Researcher: The target is a galactose oxidase early set domain-containing protein from an unclassified Streptomyces.

Target sequence: MSGVPRAAQRYASTFQVATTTPGRVSKAVLVAPITSTHSVDTSQRRLELPIASRSGNNLVLRTPQSAKDAPPGFYMVFLLDDKGVPSTAQWVQLSPGA

Starting antibody Fv, each chain numbered sequentially: VH: QVQLQESGPGLVAPSQSLSITCTVSGFSLSNDIVNWVRQPPGKGLEWLGMIFWNGSTYYNSALKSRLSISKDNSKSQVFLKMNSLHTDDTARYYCARLYQFIMTYWGQGTTVTVSS VL: DIVLTQSPASLSASVGETVTITCRASGNVDFLLAWYQQKQGKSPQLLVYYYSKLKDGVPSRFSGSGSGTQYSLKINSLQPDDFGSYYCQHFLAGYTFGGGTKLEIK

A model of the two together, with the target as the first chain:
């Protein structure tokens, strides 16, 4: 789980996330570890990532299209069931220009 | 056997700088994230910041202008520096390792008193 | 920022009683909430993560529940070792602790 370096992910691209129950994942969301916004509405502090495909013990997720949607940096990626309860998570780094 | 141990100066004068070292074992700083948290006497916990495996840092916005976190992977050490100390900075300072986004492993903490 | 308000700030209870500590968030934290125990003179220890999951080794008499903006930690059949301070903490777009609840023996 911990202990391996993680490569930065490009915008407008895809990456894999491991899960033992890919069919039970309803949504994937990107959550910043810190926000500079003054908003108290937490629905604006997360960004849904489209699920491009499901196979075996993996999901392929699409990254945001550009830095305007999510600035470069580290994010938590949560896999949510149909009630919005997180089951699996990992760090992802978004970087322009790779 | 994840372990973290803080070492700091004990007593520091106001307006000076604070430097605390967190020495870790049982995991590698090149693969993990370490947080800093403080607790003033008789009060609650306040998150200060974190450092990622690649050296990227995030800080509590209220304290960001005075904080600096750095590390030396080869020495298994994380450093907290805080400038322009006030007596209100008197606290027990902890480092903690994240596991699954949660501060699961904590050091015992080191007490810093800011007093003339 | 999402502020966490714990209640009560303190309470006294006897061994064998059941208590509930609450944590209210100023915005939806989406189950991204943890509970810590801190005994006098010691560092905090994780009890519950992802709102209701017990850390390995934590007795089953501890339980977490809640959703949205309201979360609770319940301690059944209090033992002498359970007295101390309890903190909730969210990790949705930041790491914020509640103000704490001190649980004292009556």
């Amino acid at each position: 789980m911990s202990g391996v370096p993680r490569a930065a992910q490009r915008y407008a691209s895809t990456f894999q996330v491991a899960t033992t129950t890919p069919g039970r994942v309803s949504k994937a969301v990107l959550v910043a570890p810190i926000t500079s916004t003054h908003s108290v509405d937490t629905s604006q502090r997360r960004l849904e990532l489209p699920i491009a495909s499901r196979s075996g013990n993996n999901l392929v997720l699409r990254t945001p299209q550009s830095a305007k949607d999510a600035p470069p940096g580290f994010y938590m990626v949560f896999l949510l069931d149909d009630k919005g309860v997180p089951s699996t998570a990992q760090w992802v780094q978004l970087s322009p220009g790779a | 056997q994840v372990q973290l141990q803080e070492s700091g100066p004990g007593l520091v004068a106001p307006s000076q700088s604070l430097s605390i070292t967190c020495t870790v074992s049982g995991f590698s700083l090149s693969n993990d994230i370490v947080n800093w948290v403080r607790q003033p006497p008789g009060k609650g916990l306040e998150w200060l910041g974190m450092i990622f495996w690649n050296g990227s840092t995030y800080y509590n916005s209220a304290l960001k202008s005075r904080l600096s976190i750095s590390k030396d992977n080869s020495k298994s050490q994380v450093f907290l520096k805080m400038n322009s100390l006030h007596t209100d900075d008197t606290a027990r300072y902890y480092c903690a390792r994240l596991y699954q986004f949660i501060m699961t492993y904590w050091g015992q903490g080191t007490t810093v008193t800011v007093s003339s | 920022d999402i502020v966490l308000t714990q209640s009560p700030a303190s309470l006294s209870a006897s061994v064998g009683e059941t208590v509930t500590i609450t944590c209210r968030a100023s915005g939806n934290v989406d189950f991204l909430l943890a509970w810590y125990q801190q005994k006098q003179g010691k560092s905090p220890q994780l009890l519950v993560y992802y709102y209701s999951k017990l850390k390995d080794g934590v007795p089953s008499r501890f339980s977490g529940s809640g959703s949205g903006t309201q979360y609770s930690l319940k301690i059944n059949s209090l033992q002498p070792d359970d007295f101390g301070s309890y903190y909730c903490q969210h990790f949705l777009a930041g790491y914020t602790f509640g103000g704490g609840t001190k649980l004292e023996i009556k």

Modeller: Every structure and binding effect here is computed, and none is measured.

Researcher: What does heavy-chain N to S at position 31 do? This CDR-H1 asparagine grazes target V4.

Modeller: The mutant is level by the score and is not kept. Serine only brushes target G3 and V4, suggesting a peripheral position.

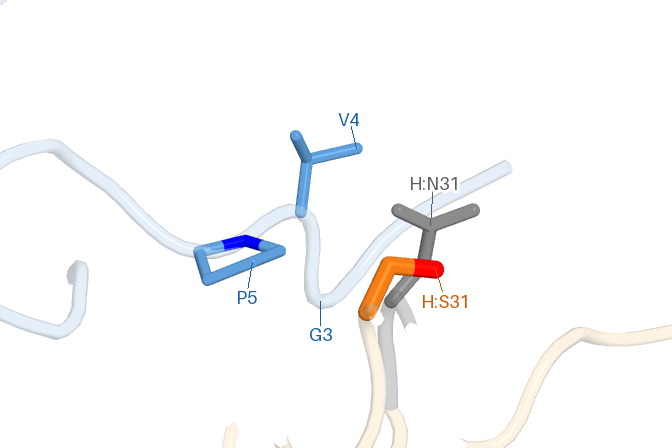
Heavy-chain position 31 near target G3 and V4, with the old side chain gray, the new orange and the target blue. Each close-up shows one of several predicted models, with close polar atoms joined by dashes; the text follows the consensus of the predictions, so the two can differ.

Researcher: What about light-chain D to S at position 30 (CDR-L1) with A to G at 93 (CDR-L3)? D30 forms a salt bridge with target R46; A93 bonds to target A32's backbone and touches T35 and R45.

Modeller: The pair is predicted to improve binding, and both carry forward. The salt bridge goes, but G93 makes a backbone hydrogen bond with target T35, and light-chain L92 gains one to target R45. Glycine's flexibility may help the loop settle, though neither replacement is tested alone.

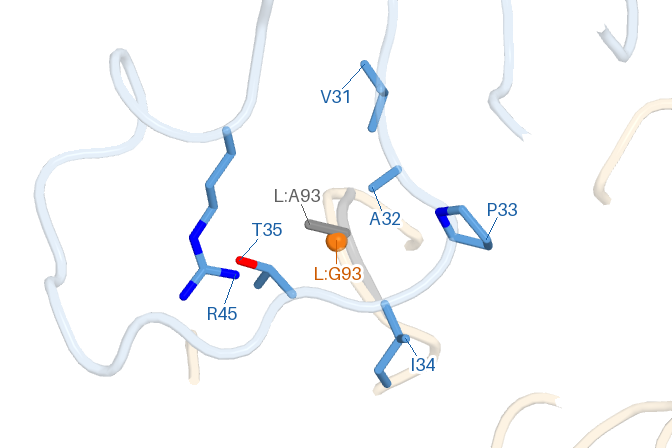
Light-chain A to G at position 93, near target A32, T35 and R45.

Researcher: And light-chain F to M at position 31, Y to W at 50 (CDR-L2) and G to L at 93? F31 rests on target G84, V85 and P86, Y50 on F78 and P86, and G93 bonds to T35.

Modeller: This is inferior by the score. Tryptophan reaches further, to target S87 through A89, but methionine barely meets the target and leucine trades the backbone bond for contact with R45. Those losses may outweigh the larger ring.

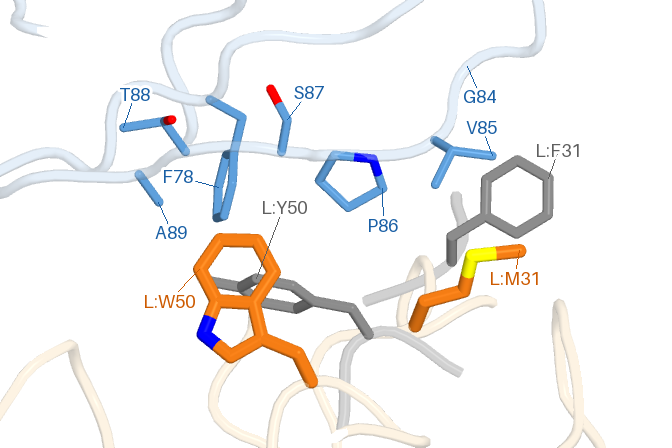
Light-chain replacements at 31 and 50, near target F78 and P86.

Researcher: How about light-chain N to Y at position 28 (CDR-L1) with L to Q at 92? N28's backbone bonds to target T42; L92 touches V31, T42 and R45, besides its backbone bond.

Modeller: They are predicted to impair binding. Both bonds vanish and both new residues merely skim the target. Polar glutamine probably substitutes poorly for leucine's hydrophobic packing.

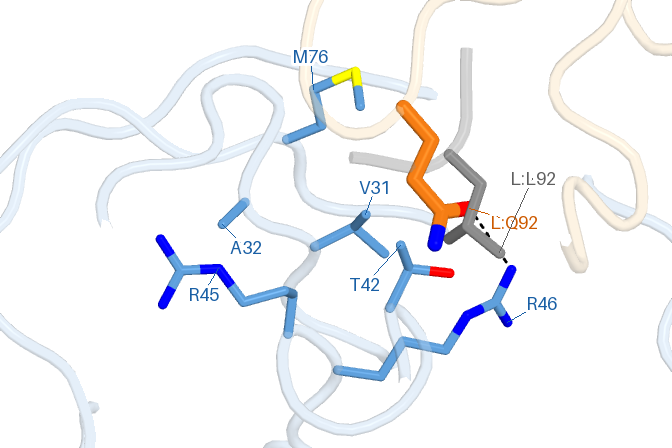
Light-chain L to Q at position 92, near target V31, T42 and R45.

Researcher: Take heavy-chain F to A at position 52 (CDR-H2) and F to T at 101 (CDR-H3), plus light-chain G to A at 94. F52 contacts target F74 and W91, F101 covers M76, F78 and A89 through W91, and G94 bonds to P33's backbone.

Modeller: By the score, this is far inferior. A52 loses target W91, T101 loses F78 and Q90, and A94 touches I34 without the backbone bond. Any of these could contribute.

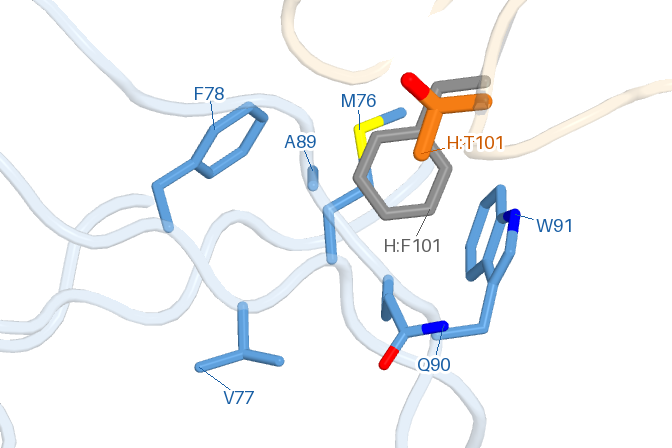
Heavy-chain F to T at position 101, near target M76, F78 and W91.

Researcher: What if that same broad contact meets heavy-chain F to G at position 101 alone?

Modeller: That mutant is superior by the score and becomes the best design so far. Glycine hardly touches target M76, but heavy-chain L98 now reaches target W91, and light-chain D1 forms a salt bridge with target R45. Removing the ring may let the antibody seat better.

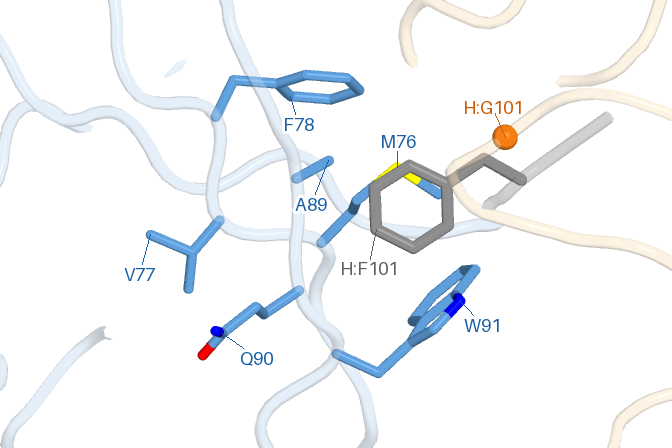
Heavy-chain F to G at position 101, near target M76 and W91.

Researcher: And heavy-chain Q to P at position 100? This CDR-H3 glutamine hydrogen-bonds to target T88 and A89's backbone.

Modeller: It is predicted to impair binding greatly. The antibody docks differently, with proline against target W91. Proline cannot supply those bonds, which may destabilize the original pose in this sequence context.

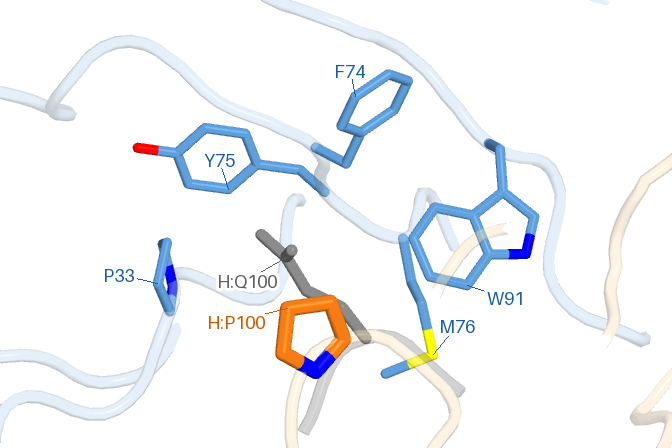
Heavy-chain Q to P at position 100, near target M76 and W91, with the old binder laid onto the new pose.

Researcher: Consider heavy-chain Q to L at position 100 with G to V at 101, replacing the same glutamine and the glycine beside target M76.

Modeller: The result is far inferior by the score. Valine meets target M76, A89 and W91, but leucine finds no stable contact and the pose shifts. Lost hydrogen bonds and added bulk are both plausible causes.

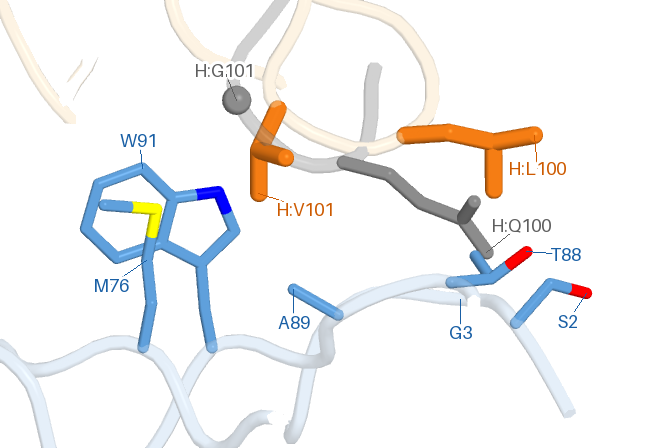
Heavy-chain replacements at 100 and 101, near target M76, T88 and A89.

Researcher: What of light-chain Y to L at position 50, whose ring lies against target F78 and P86?

Modeller: This single replacement is predicted to impair binding severely. No reliable pose emerges, so new contacts are unknown. A flat aromatic face probably suits those target rings better than branched leucine.

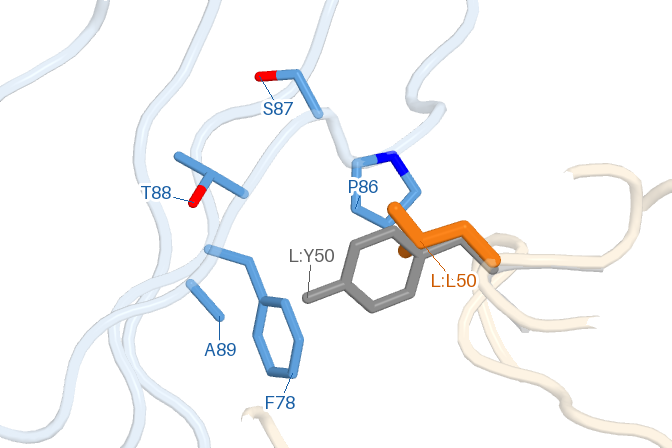
Light-chain Y to L at position 50, laid onto the earlier pose near target F78 and P86.

Researcher: And light-chain L to M at position 32 (CDR-L1) with L to N at 92? L32 touches target F78 and P86; L92 spans V31, T42, R45 and R46.

Modeller: The score rates this far inferior. In a different pose, methionine meets target W91 and asparagine has no lasting partner. One or both leucines likely anchor the light chain.

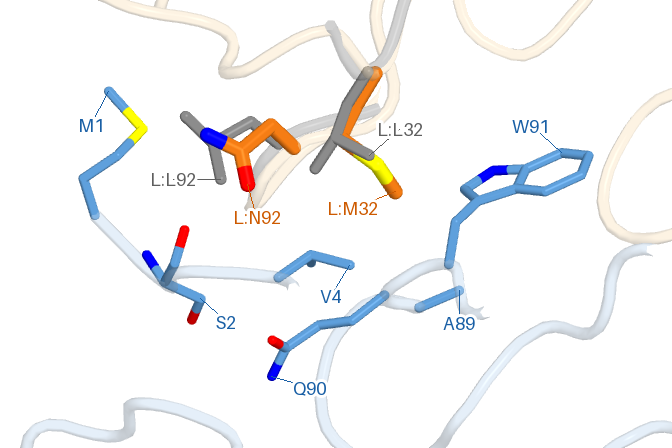
Light-chain replacements at 32 and 92, near target A89 and W91, with the old binder laid onto the new pose.

Researcher: Suppose heavy-chain G to F at position 101 joins light-chain L to E at 92 and G to R at 93. The old residues meet target M76, the patch around R45, and T35, respectively.

Modeller: Together they are predicted to impair binding sharply. Phenylalanine regains its contacts, glutamate pairs with target R46, and arginine bonds to target A32, T35 and Q44. These gains apparently cannot offset losing L92's packing and heavy-chain L98's contact with target W91.

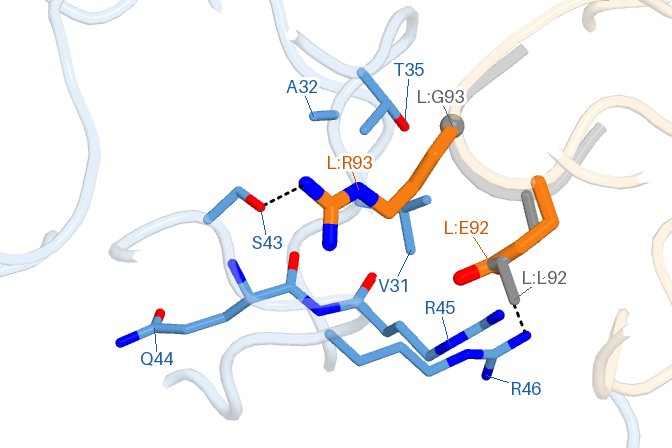
Light-chain replacements at 92 and 93, near target A32, R45 and R46.

Researcher: What about heavy-chain Y to F at position 58 (CDR-H2), with light-chain S to E at 30 and L to V at 32? Y58 touches target P33 and bonds to F74's backbone, S30 touches R46, and L32 meets F78 and P86.

Modeller: This mutant is inferior by the score. Glutamate forms a salt bridge with target R46, but phenylalanine lacks the hydrogen-bonding hydroxyl and shorter valine exchanges P86 for V31, perhaps loosening the fit.

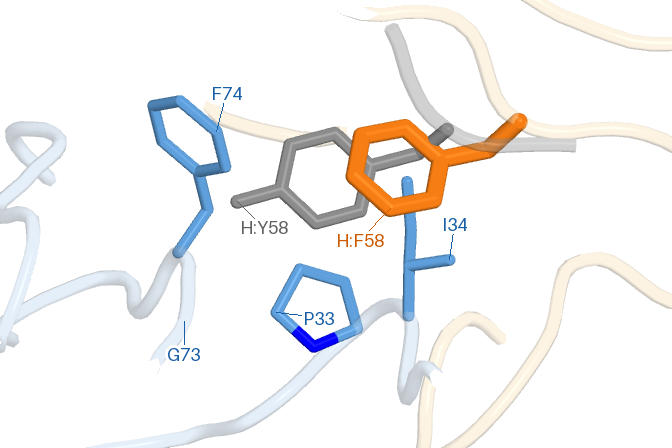
Heavy-chain Y to F at position 58, near target P33 and F74.

Researcher: And light-chain Y to T at position 51 (CDR-L2) with Y to W at 95 (CDR-L3)? The tyrosines touch target V85 and P33, respectively.

Modeller: These are predicted to impair binding substantially. Threonine loses contact, tryptophan additionally reaches target W91, and the pose shifts, breaking light-chain G93's bond to target T35. Lost support or crowding could be responsible.

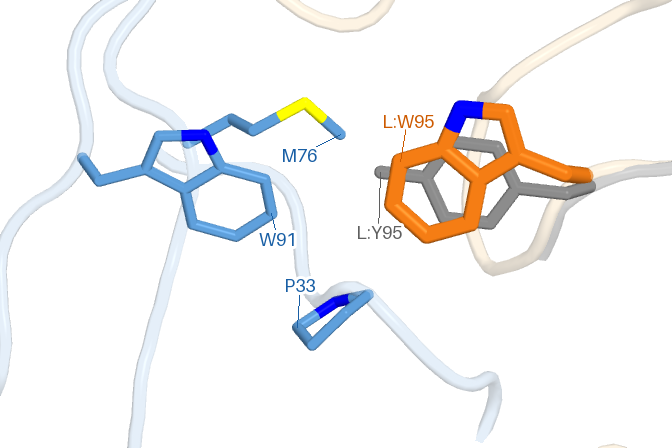
Light-chain Y to W at position 95, near target P33 and W91.

Researcher: How do light-chain F to I at position 31 and G to I at 94 fare? F31 covers target G84 and V85; G94 bonds to P33's backbone.

Modeller: They are far inferior by the score. The pose shifts, I31 moves to target P86, and I94 touches T35 without the backbone bond. Branched isoleucine may fit poorly where a flat ring or glycine sat.

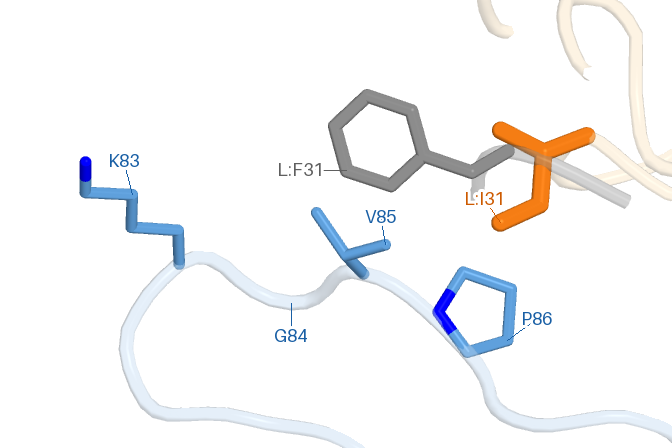
Light-chain F to I at position 31, near target G84, V85 and P86.

Researcher: What about heavy-chain S to T at position 30 (CDR-H1), L to D at 98 (CDR-H3) and Q to P at 100? S30 has no stable contact, L98 touches target W91, and Q100 bonds to T88 and A89.

Modeller: This combination is predicted to improve binding, and all three stay. Aspartate hydrogen-bonds to target W91, proline lies against M76 and A89 through W91, and threonine remains uninvolved. Since proline alone fares badly, its companions matter; aspartate plausibly supplies a substitute polar anchor.

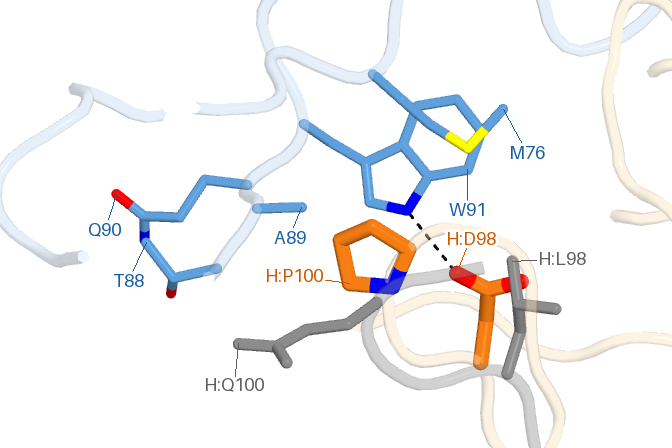
Heavy-chain replacements at 98 and 100, near target M76, A89 and W91.

Researcher: Which design is best overall?

Modeller: That one, far superior to the start by the score, with a confidently predicted interface. It carries heavy-chain T30, D98, P100 and G101, and light-chain S30 and G93.

Final sequence: VH: QVQLQESGPGLVAPSQSLSITCTVSGFSLTNDIVNWVRQPPGKGLEWLGMIFWNGSTYYNSALKSRLSISKDNSKSQVFLKMNSLHTDDTARYYCARDYPGIMTYWGQGTTVTVSS VL: DIVLTQSPASLSASVGETVTITCRASGNVSFLLAWYQQKQGKSPQLLVYYYSKLKDGVPSRFSGSGSGTQYSLKINSLQPDDFGSYYCQHFLGGYTFGGGTKLEIK

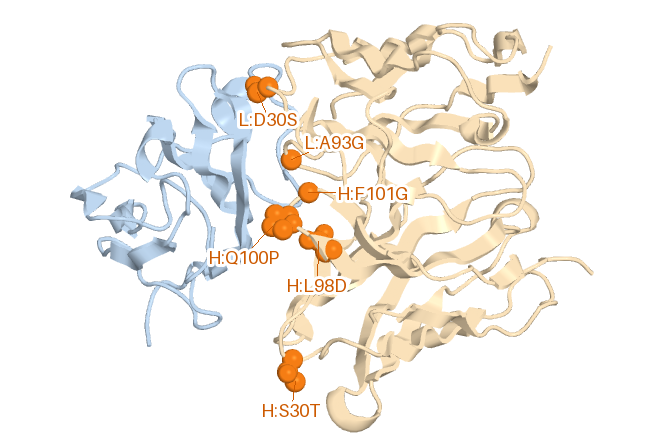
The final complex, target pale blue and binder pale orange, with changed side chains as orange spheres.

Researcher: What does this target want from a binder?

Modeller: The predictions favor aromatics at heavy-chain 52, 53 and 58 around target F74 and W91, with D98 and P100 together beside W91 and glycine at 101. On the light chain they favor Y50 and L32 against target F78 and P86, aromatics at 31 and 51 against V85, leucine at 92, and glycines at 93 and 94 for backbone bonds to target T35 and P33.

They disfavor leucine at light-chain 50, proline alone at heavy-chain 100 and, on evidence from combined replacements, polar residues at light-chain 92 or bulk at 93 and 94. A salt bridge to target R46 appears dispensable.